A nanobody against a Nitrospiraceae ATPase: what the predicted interface rewards

The nanobody covers two neighbouring helices on its target, an ATPase from Nitrospiraceae, along with the loops beside them. The middle of this surface is greasy: L32 and L36 on one helix, L63 and I64 on the other. Polar groups surround it, with Q29 and Q33 along the first helix, E60 and T67 on the second, and the positively charged R68 next to P69 at one end. A binder therefore needs nonpolar side chains for the middle and compatible partners for the rim.

No molecule described here was ever made or assayed; structures, contacts and binding outcomes all come from computation. Residues are numbered sequentially along each chain as shown.

Target sequence: MTIVVIGPETLRLGFESGGAEFVSTDTPQEALQRVLESSSKEGVGILLVASMFAQPIQTELDLIRATRPLPLILEIPDFEVKPREQSEWLSSITAIFGIKVS

Starting nanobody: QVQLQESGGGLVQAGGSLRLSCAASGNTSGIILTGWYRQAPGKEREFVASIFITGFTLYADSVKGRFTISRDNAKNTVYLQMNSLKPEDTAVYYCAVLDAASRNRDDFYDYWGQGTQVTVSS

Backbone model:
């Protein structure tokens, strides 16, 4: 099972350091496209979507959630903080959901 | 159950246009997402475009500005208008649906069509 993070390039270092795969996006529309692409791949357990991109597409995300138990589609908070804090947040999420990264 | 039938493929010269159709039949009331994918020989299947029941549309970068996806609710048909076609668009085009009534699938999409060939010549 893998964790895929979908968000702006600024999140890459923190989340990759924590063991997630990272996919850069610049718009909510692009983020939804990446959700569909990642959801079609085997082994993806969690998709983490940056809140700034998830908010405009919540209805579409909810439709996907209603039809598939996996991957879990979660929002990550908008960070203005260092990559270490992002990596620590990821560790908390994996502990809460009982999912091992990589 | 849902059955999907693609049509509208064919041979066209570069710069030309085609309109593909994905006609859905059976119990279609649960369809929330229809997508178009394509696969060229020796390549992996790739995303082309999709439309949600909400009307939200998505396009792959390689087709933005050239392809348009739309839906006719009265006919249970999704269209892909393909303009300014290039030889690199040559592929078998498949439609697929995500159905809210479906349970426990290995694939993200619940139903796939048989495919329609698009060939773009120089």
């Amino acid at each position: 099972m893998t964790i895929v993070v979908i968000g702006p390039e600024t999140l890459r270092l923190g989340f990759e350091s924590g063991g997630a795969e990272f996919v850069s996006t610049d718009t909510p529309q692009e983020a939804l496209q990446r959700v569909l692409e990642s959801s079609s791949k085997e082994g993806v357990g969690i998709l983490l979507v940056a809140s700034m991109f998830a908010q405009p597409i919540q209805t579409e995300l909810d439709l996907i959630r209603a039809t598939r138990p996996l991957p879990l589609i979660l929002e990550i908070p908008d960070f203005e903080v260092k990559p270490r804090e992002q990596s620590e947040w990821l560790s908390s999420i994996t502990a809460i959901f009982g999912i091992k990264v990589s | 159950q849902v059955q999907l039938q693609e049509s509208g493929g064919g041979l066209v010269q570069a710069g030309g246009s085609l309109r593909l159709s994905c006609a859905a039949s059976g119990n279609t009331s649960g369809i929330i997402l229809t997508g178009w994918y394509r696969q060229a020989p020796g390549k992996e299947r790739e995303f082309v475009a999709s439309i949600f029941i909400t009307g939200f549309t998505l396009y792959a970068d390689s087709v933005k500005g050239r392809f348009t996806i739309s839906r006719d609710n009265a006919k249970n048909t999704v269209y892909l208008q393909m303009n300014s076609l290039k030889p690199e668009d040559t592929a078998v085009y498949y439609c697929a649906v995500l159905d809210a009534a479906s349970r426990n699938r290995d694939d993200f999409y619940d139903y796939w069509g048989q495919g329609t060939q698009v060939t773009v010549s120089s």

In the starting model, the binder's F52 and F56, both in CDR2, sit over the first helix and E60. I32 and L33 of CDR1 meet L63, T67 and L36. In CDR3, L98 lies against T67 and R68, F108 covers L36 and I64, and D110 forms a salt bridge with R68.

Trial 1 combined L98F and D110G. Relative to the starting design, binding was predicted to deteriorate, so neither mutation was kept. Before the change, L98 packed on the target's T67 and R68, and D110 paired its negative charge with R68. The variant had no reliable modelled pose, so its new contacts cannot be read. Glycine cannot supply the lost charge, which may have contributed.

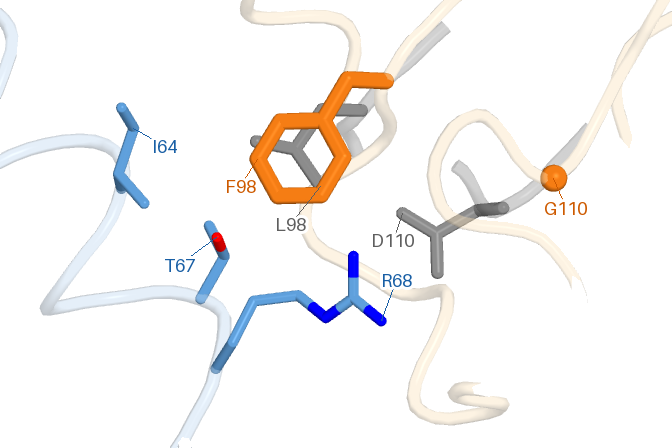
L98F and D110G near target residues I64, T67 and R68, with the old side chains in gray, the new ones in orange and the target's residues in blue. Dashes in these pictures mark polar contacts in a single prediction; the text counts only contacts that most of the models share.

Trial 2 paired F52D with F108S. The variant was predicted to perform far worse than the running best, still the starting design, and was dropped. F52 had packed on L32, L36, E60 and I64, while F108 had covered L36 and I64 and reached R68. Again the model gave no dependable placement. A likely reason is that aspartate puts a charge against a greasy surface, and close to the negative E60 as well.

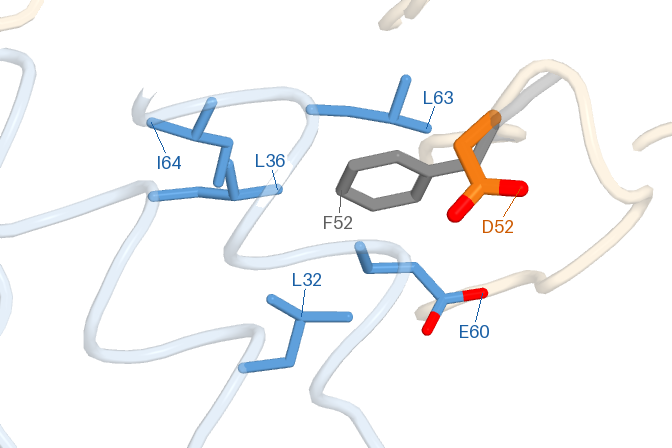
F52D, with the variant laid onto the earlier design's pose, near target residues L32, L36, E60, L63 and I64.

Trial 3 brought in Y59I and A100R, and the pair was predicted to bind more tightly than the running best. Both mutations were carried forward. The contacts do not explain the gain: residue 59 only grazed the target's Q33 before and after, residue 100 did the same at T67, and I32 even lost its packing on T67.

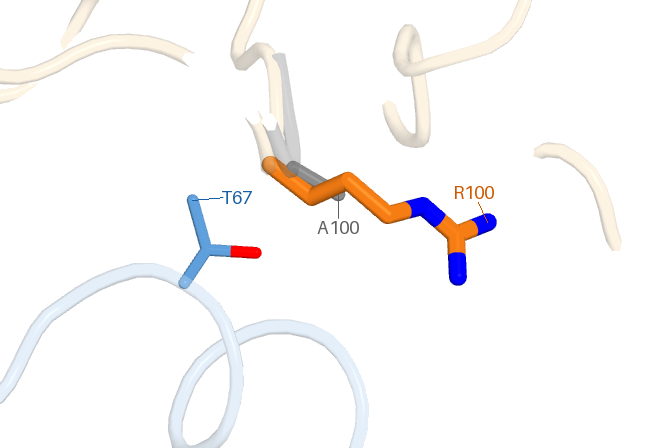
A100R near target residue T67.

Trial 4 joined R105Y to D107E. Predicted binding came out stronger than for the running best, and both mutations were retained. R105 had lain close to R68 without packing on it; Y105 packed on R68 and P69. Residue 107 lost its backbone hydrogen bond to R68 in this model. Replacing one of two neighbouring positive charges with an aromatic ring plausibly helped, though the trial does not separate the two mutations.

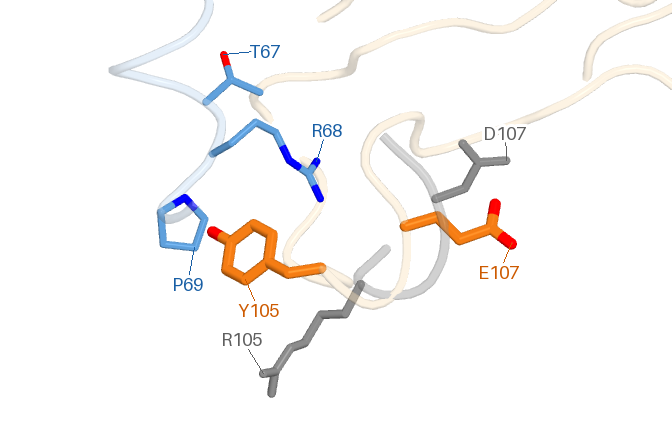
R105Y and D107E near target residues T67, R68 and P69.

Trial 5 tested F52M with L58I, a likely setback by prediction, and the running best stayed in place. M52 gave up L32, L36 and I64, keeping E60 and adding L63. I58 still packed on L32 and Q33 but no longer on Q29. A new salt bridge between the binder's D61 and the target's R34 did not make up the difference. Losing the broad aromatic face at position 52 may be part of the cause.

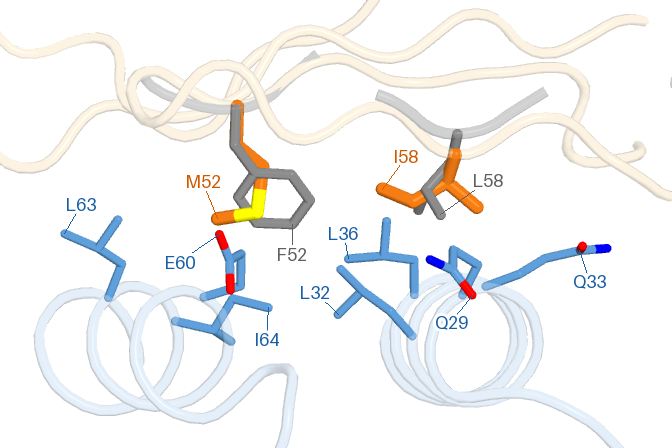
F52M and L58I near target residues Q29, L32, Q33, L36, E60, L63 and I64.

Trial 6 made one change, F108L, and predicted affinity went up. The mutation was carried forward. F108 had packed on L36, S39, I64 and R68; L108 packed on L36 alone, keeping its backbone hydrogen bond to R68. Elsewhere, T54 settled against T59 and E60, and the binder's D61 was no longer near the like-charged E30. That relief of repulsion may have helped, but the contacts do not settle the matter.

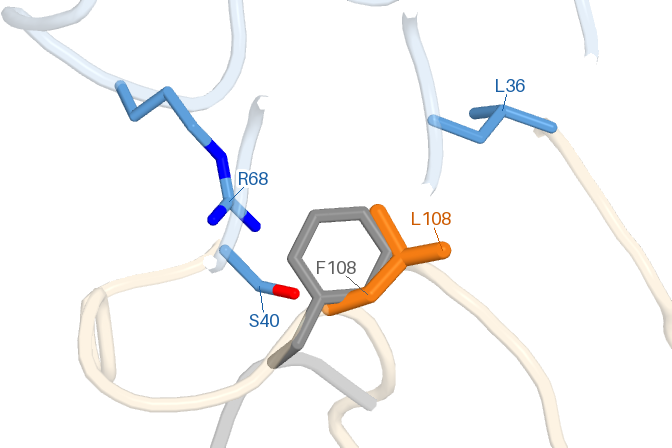
F108L, with the old binder laid onto the new pose, near target residues L36, S40 and R68.

Trial 7 put L98A together with E107G. Binding was predicted to be weaker than for the running best, and the pair was rejected. L98 had packed on T67, which A98 merely grazed. G107 kept the backbone hydrogen bond to R68 that E107 makes in the current best model. The smaller nonpolar surface of alanine is a reasonable suspect, but the trial cannot clear the glycine.

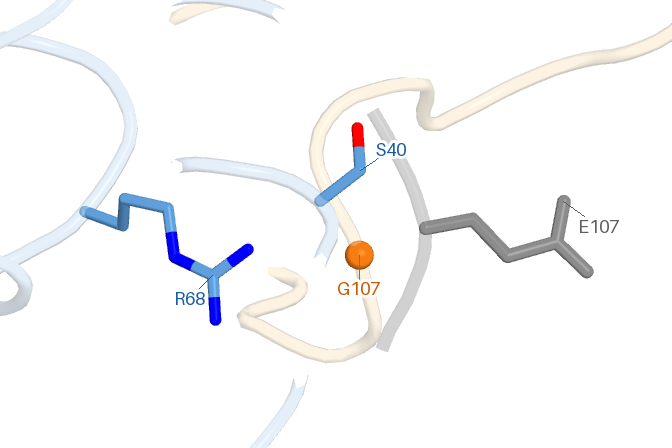
E107G near target residues S40 and R68.

Trial 8 combined I32F and L108N, and the prediction was much looser binding than the running best gives. Neither mutation was adopted. F32 actually gained contacts, packing on L63, I64 and T67. N108 kept its backbone hydrogen bond to R68 and added a hydrogen bond to S40, but lost L36. Placing a polar side chain where leucine had met leucine may have been costly.

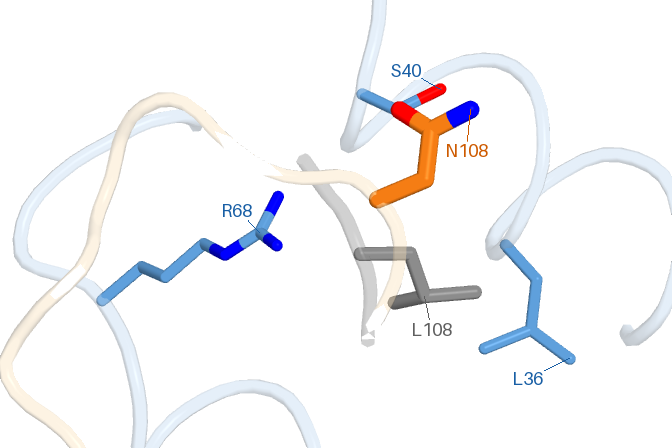
L108N near target residues L36, S40 and R68.

Trial 9 introduced F52I alongside S102T. Against the target, this variant was predicted to do far worse than the running best, which was left unchanged. I52 held on to L32 and E60 but lost L36 and I64, while T102 newly packed on T67. Isoleucine is nonpolar but smaller than phenylalanine and not aromatic, so reduced coverage of the greasy surface is a plausible reason.

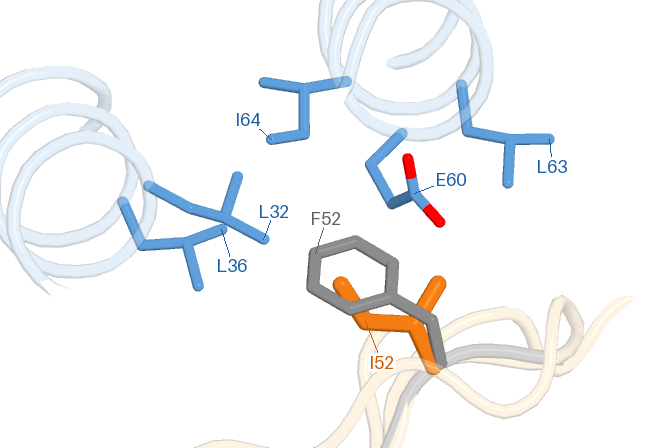
F52I near target residues L32, L36, E60, L63 and I64.

Trial 10 tried F52L with I53L; relative to the running best, predicted binding deteriorated sharply. The pair was discarded. L52, like isoleucine before it, packed only on L32 and E60. Residue 53 just brushed L63 in both versions, and L108 lost its backbone hydrogen bond to R68. Less coverage by the side chain at 52 again seems a fair inference.

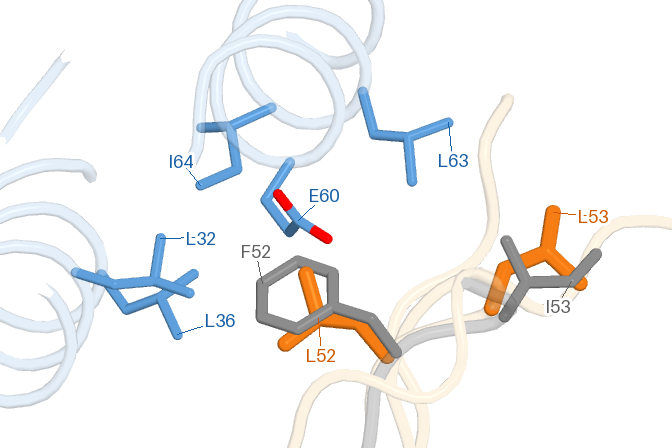
F52L and I53L near target residues L32, L36, E60, L63 and I64.

Trial 11 was I32S alone, predicted to be a severe setback, and I32 remained. S32 still packed on L63, so the contact survived in name. D110 gained a salt bridge with R68, while Y105 stopped packing on it. Because nothing else was mutated, the predicted loss belongs to this substitution, probably because a small polar side chain is a poor match for leucine.

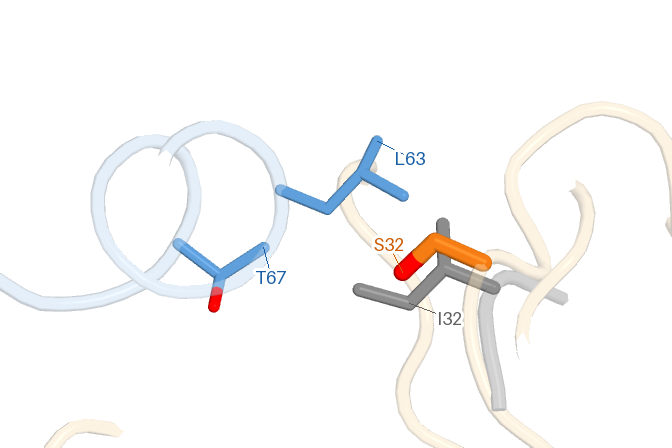
I32S near target residues L63 and T67.

Trial 12 combined F52L and F56Y. Predicted affinity went down by a wide margin, and the running best was kept. L52 packed only on E60. Y56 preserved every packing contact of F56, on Q29, L32, I57 and E60, but L98 lost T67 and L108 lost its backbone hydrogen bond. The visible damage is at position 52, although the tyrosine's added hydroxyl cannot be ruled out.

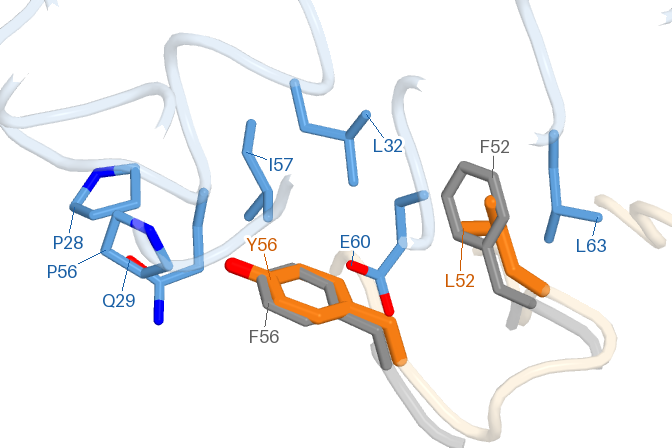
F56Y and F52L near target residues P28, Q29, L32, P56, I57, E60 and L63.

Trial 13 joined Y105D to L108H. It was predicted to bind far more weakly than the running best, and both mutations were left behind. D105 made no steady contact, despite carrying a charge opposite to that of nearby R68. H108 exchanged its packing on L36 and its backbone hydrogen bond for a hydrogen bond to S40. Loss of nonpolar and aromatic packing is the likeliest common thread.

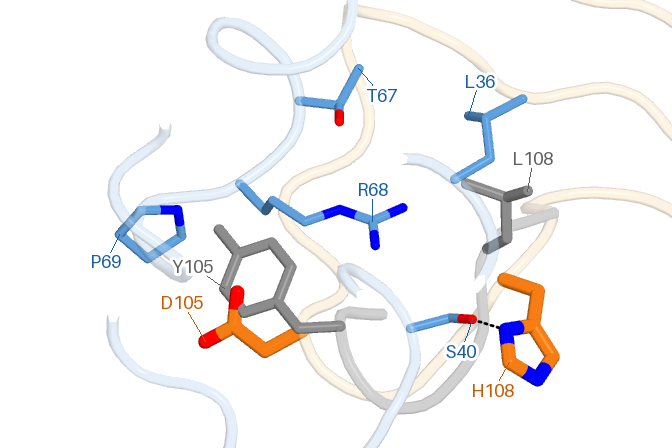
L108H and Y105D near target residues L36, S40, T67, R68 and P69.

Trial 14 changed only T57Y, and binding was predicted to be equivalent to the running best. With no gain, T57 stayed. Residue 57 scarcely met the target's Q29 in either version, so a much larger side chain probably had little to act on.

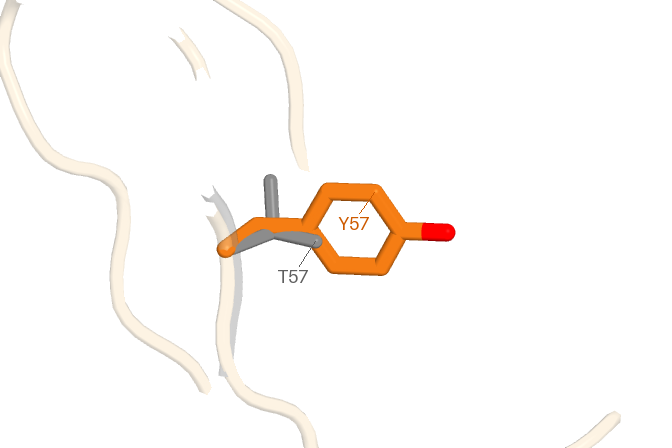
T57Y, where no target residue is close enough to be drawn.

Trial 15 paired T54S with Y105H, a likely wash by prediction, and neither was carried forward. S54 kept the hydrogen bond to E60 but lost the packing on T59 and E60. H105 still packed on R68 and P69, and its side chain added a hydrogen bond to the backbone of T67. Histidine is also aromatic, which may be why it could stand in for tyrosine.

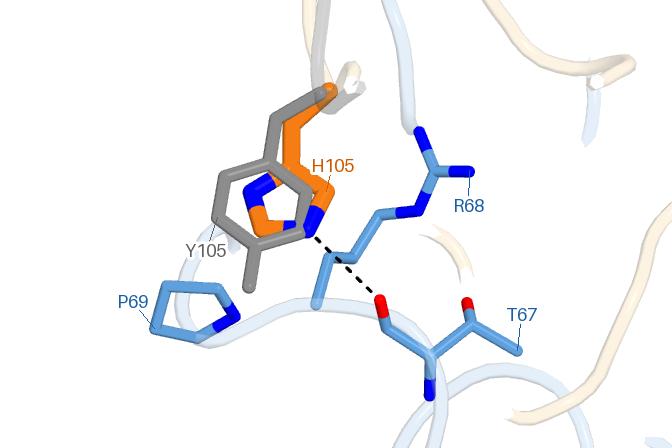
Y105H near target residues T67, R68 and P69.

Trial 16 was R100N alone, expected to perform on par with the running best, so R100 was kept. Both side chains only skimmed the second helix around A66 and T67. The positive charge at this position therefore appears to matter little.

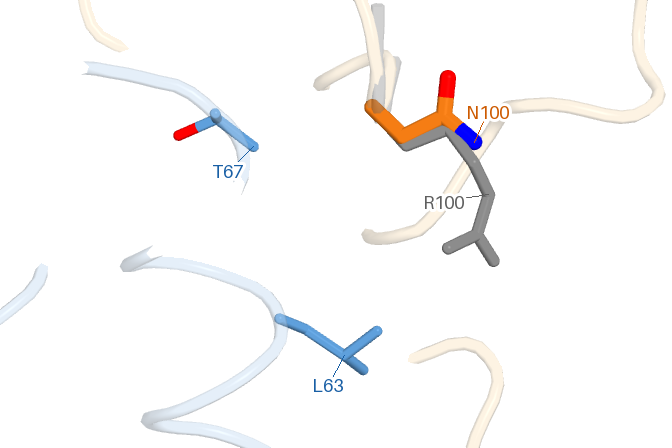
R100N near target residues L63 and T67.

Trial 17 combined D99N and Y105F, and predicted binding was about equal to that of the running best, which did not change. N99 grazed T67 just as D99 had. F105 retained the packing on R68 and P69, suggesting that the ring matters more than the tyrosine's hydroxyl.

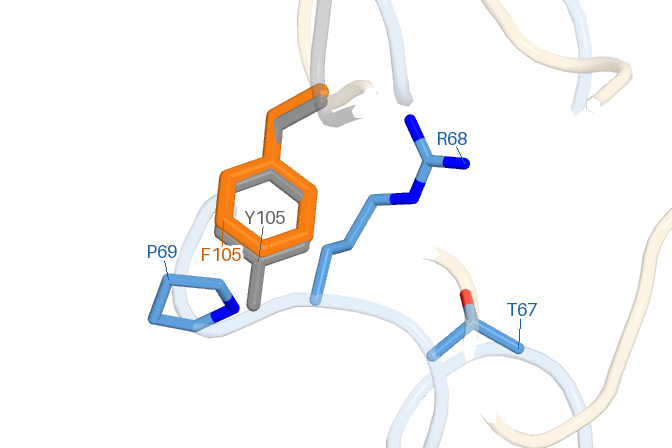
Y105F near target residues T67, R68 and P69.

Trial 18 put L33I with F52M, and the prediction was a steep drop relative to the running best. The pair was rejected. I33 still packed on L36, whereas M52 gave up L32, L36 and I64 for E60 and L63. The contact losses point towards position 52, without excluding the change in shape at 33.

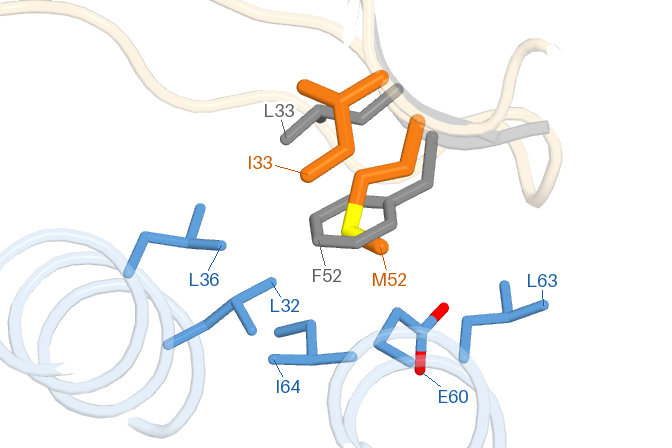
F52M and L33I near target residues L32, L36, E60, L63 and I64.

Trial 19 combined F52L with L108F, and the variant was predicted to perform far worse than the running best. Neither was kept. F108 packed widely, on L36, S39, I64, R68 and P71, but its backbone hydrogen bond vanished. D110 regained a salt bridge with R68, yet L52 touched only E60. Extra contacts at one end evidently did not offset the change in the middle, at least in the prediction.

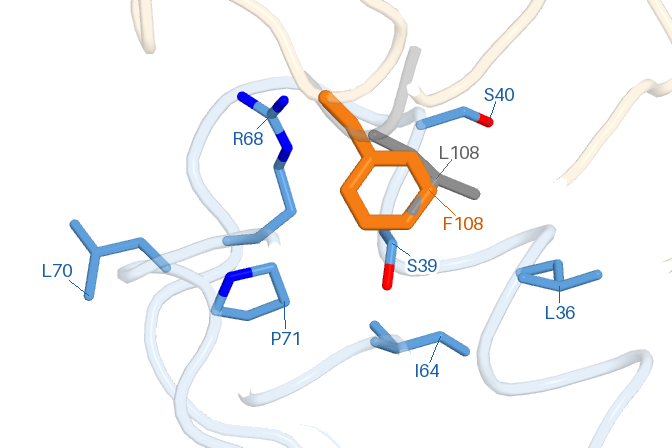
L108F, with the old binder laid onto the new pose, near target residues L36, S39, S40, I64, R68, L70 and P71.

The best design overall was therefore the one reached with F108L, carrying Y59I, A100R, R105Y, D107E and F108L. It was predicted to bind far better than the starting nanobody.

Final nanobody: QVQLQESGGGLVQAGGSLRLSCAASGNTSGIILTGWYRQAPGKEREFVASIFITGFTLIADSVKGRFTISRDNAKNTVYLQMNSLKPEDTAVYYCAVLDRASRNYDELYDYWGQGTQVTVSS

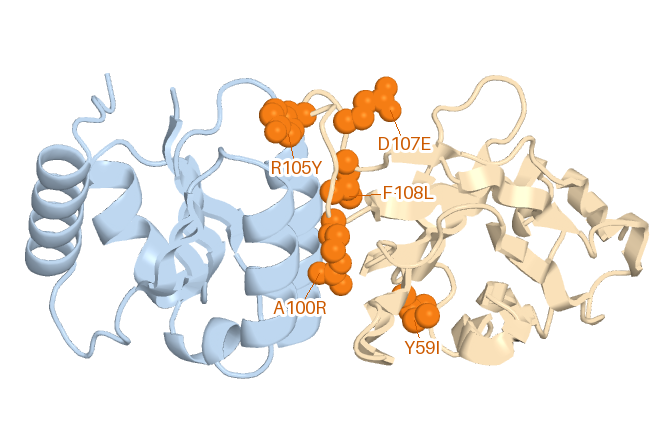
The whole final complex, with the target in pale blue, the binder in pale orange and the side chains that differ from the start as orange spheres.

What the predictions favor is a nonpolar centre with a carefully matched edge. Position 52 calls for phenylalanine, which spans L32, L36, E60 and I64. Aspartate, methionine, isoleucine and leucine all came out worse there, though always with a second mutation alongside. Position 32 wants a nonpolar side chain against L63; serine failed on its own, while phenylalanine was tested only together with L108N. At 108, leucine beat phenylalanine in a single change, and the asparagine and histidine pairs argue, less firmly, against polar replacements facing L36.

Near R68 and P69, position 105 favors an aromatic side chain: tyrosine, phenylalanine and histidine looked interchangeable, whereas arginine and aspartate appeared only in the weaker designs, each with another change. Leucine at 98 seems worth keeping against T67, but its replacements were never isolated. Positions 57 and 100 tolerated substitution and offer little leverage as modelled. The main things to avoid are polar or charged groups over the leucines, smaller or nonaromatic replacements for F52, and the assumption that more contacts mean stronger binding.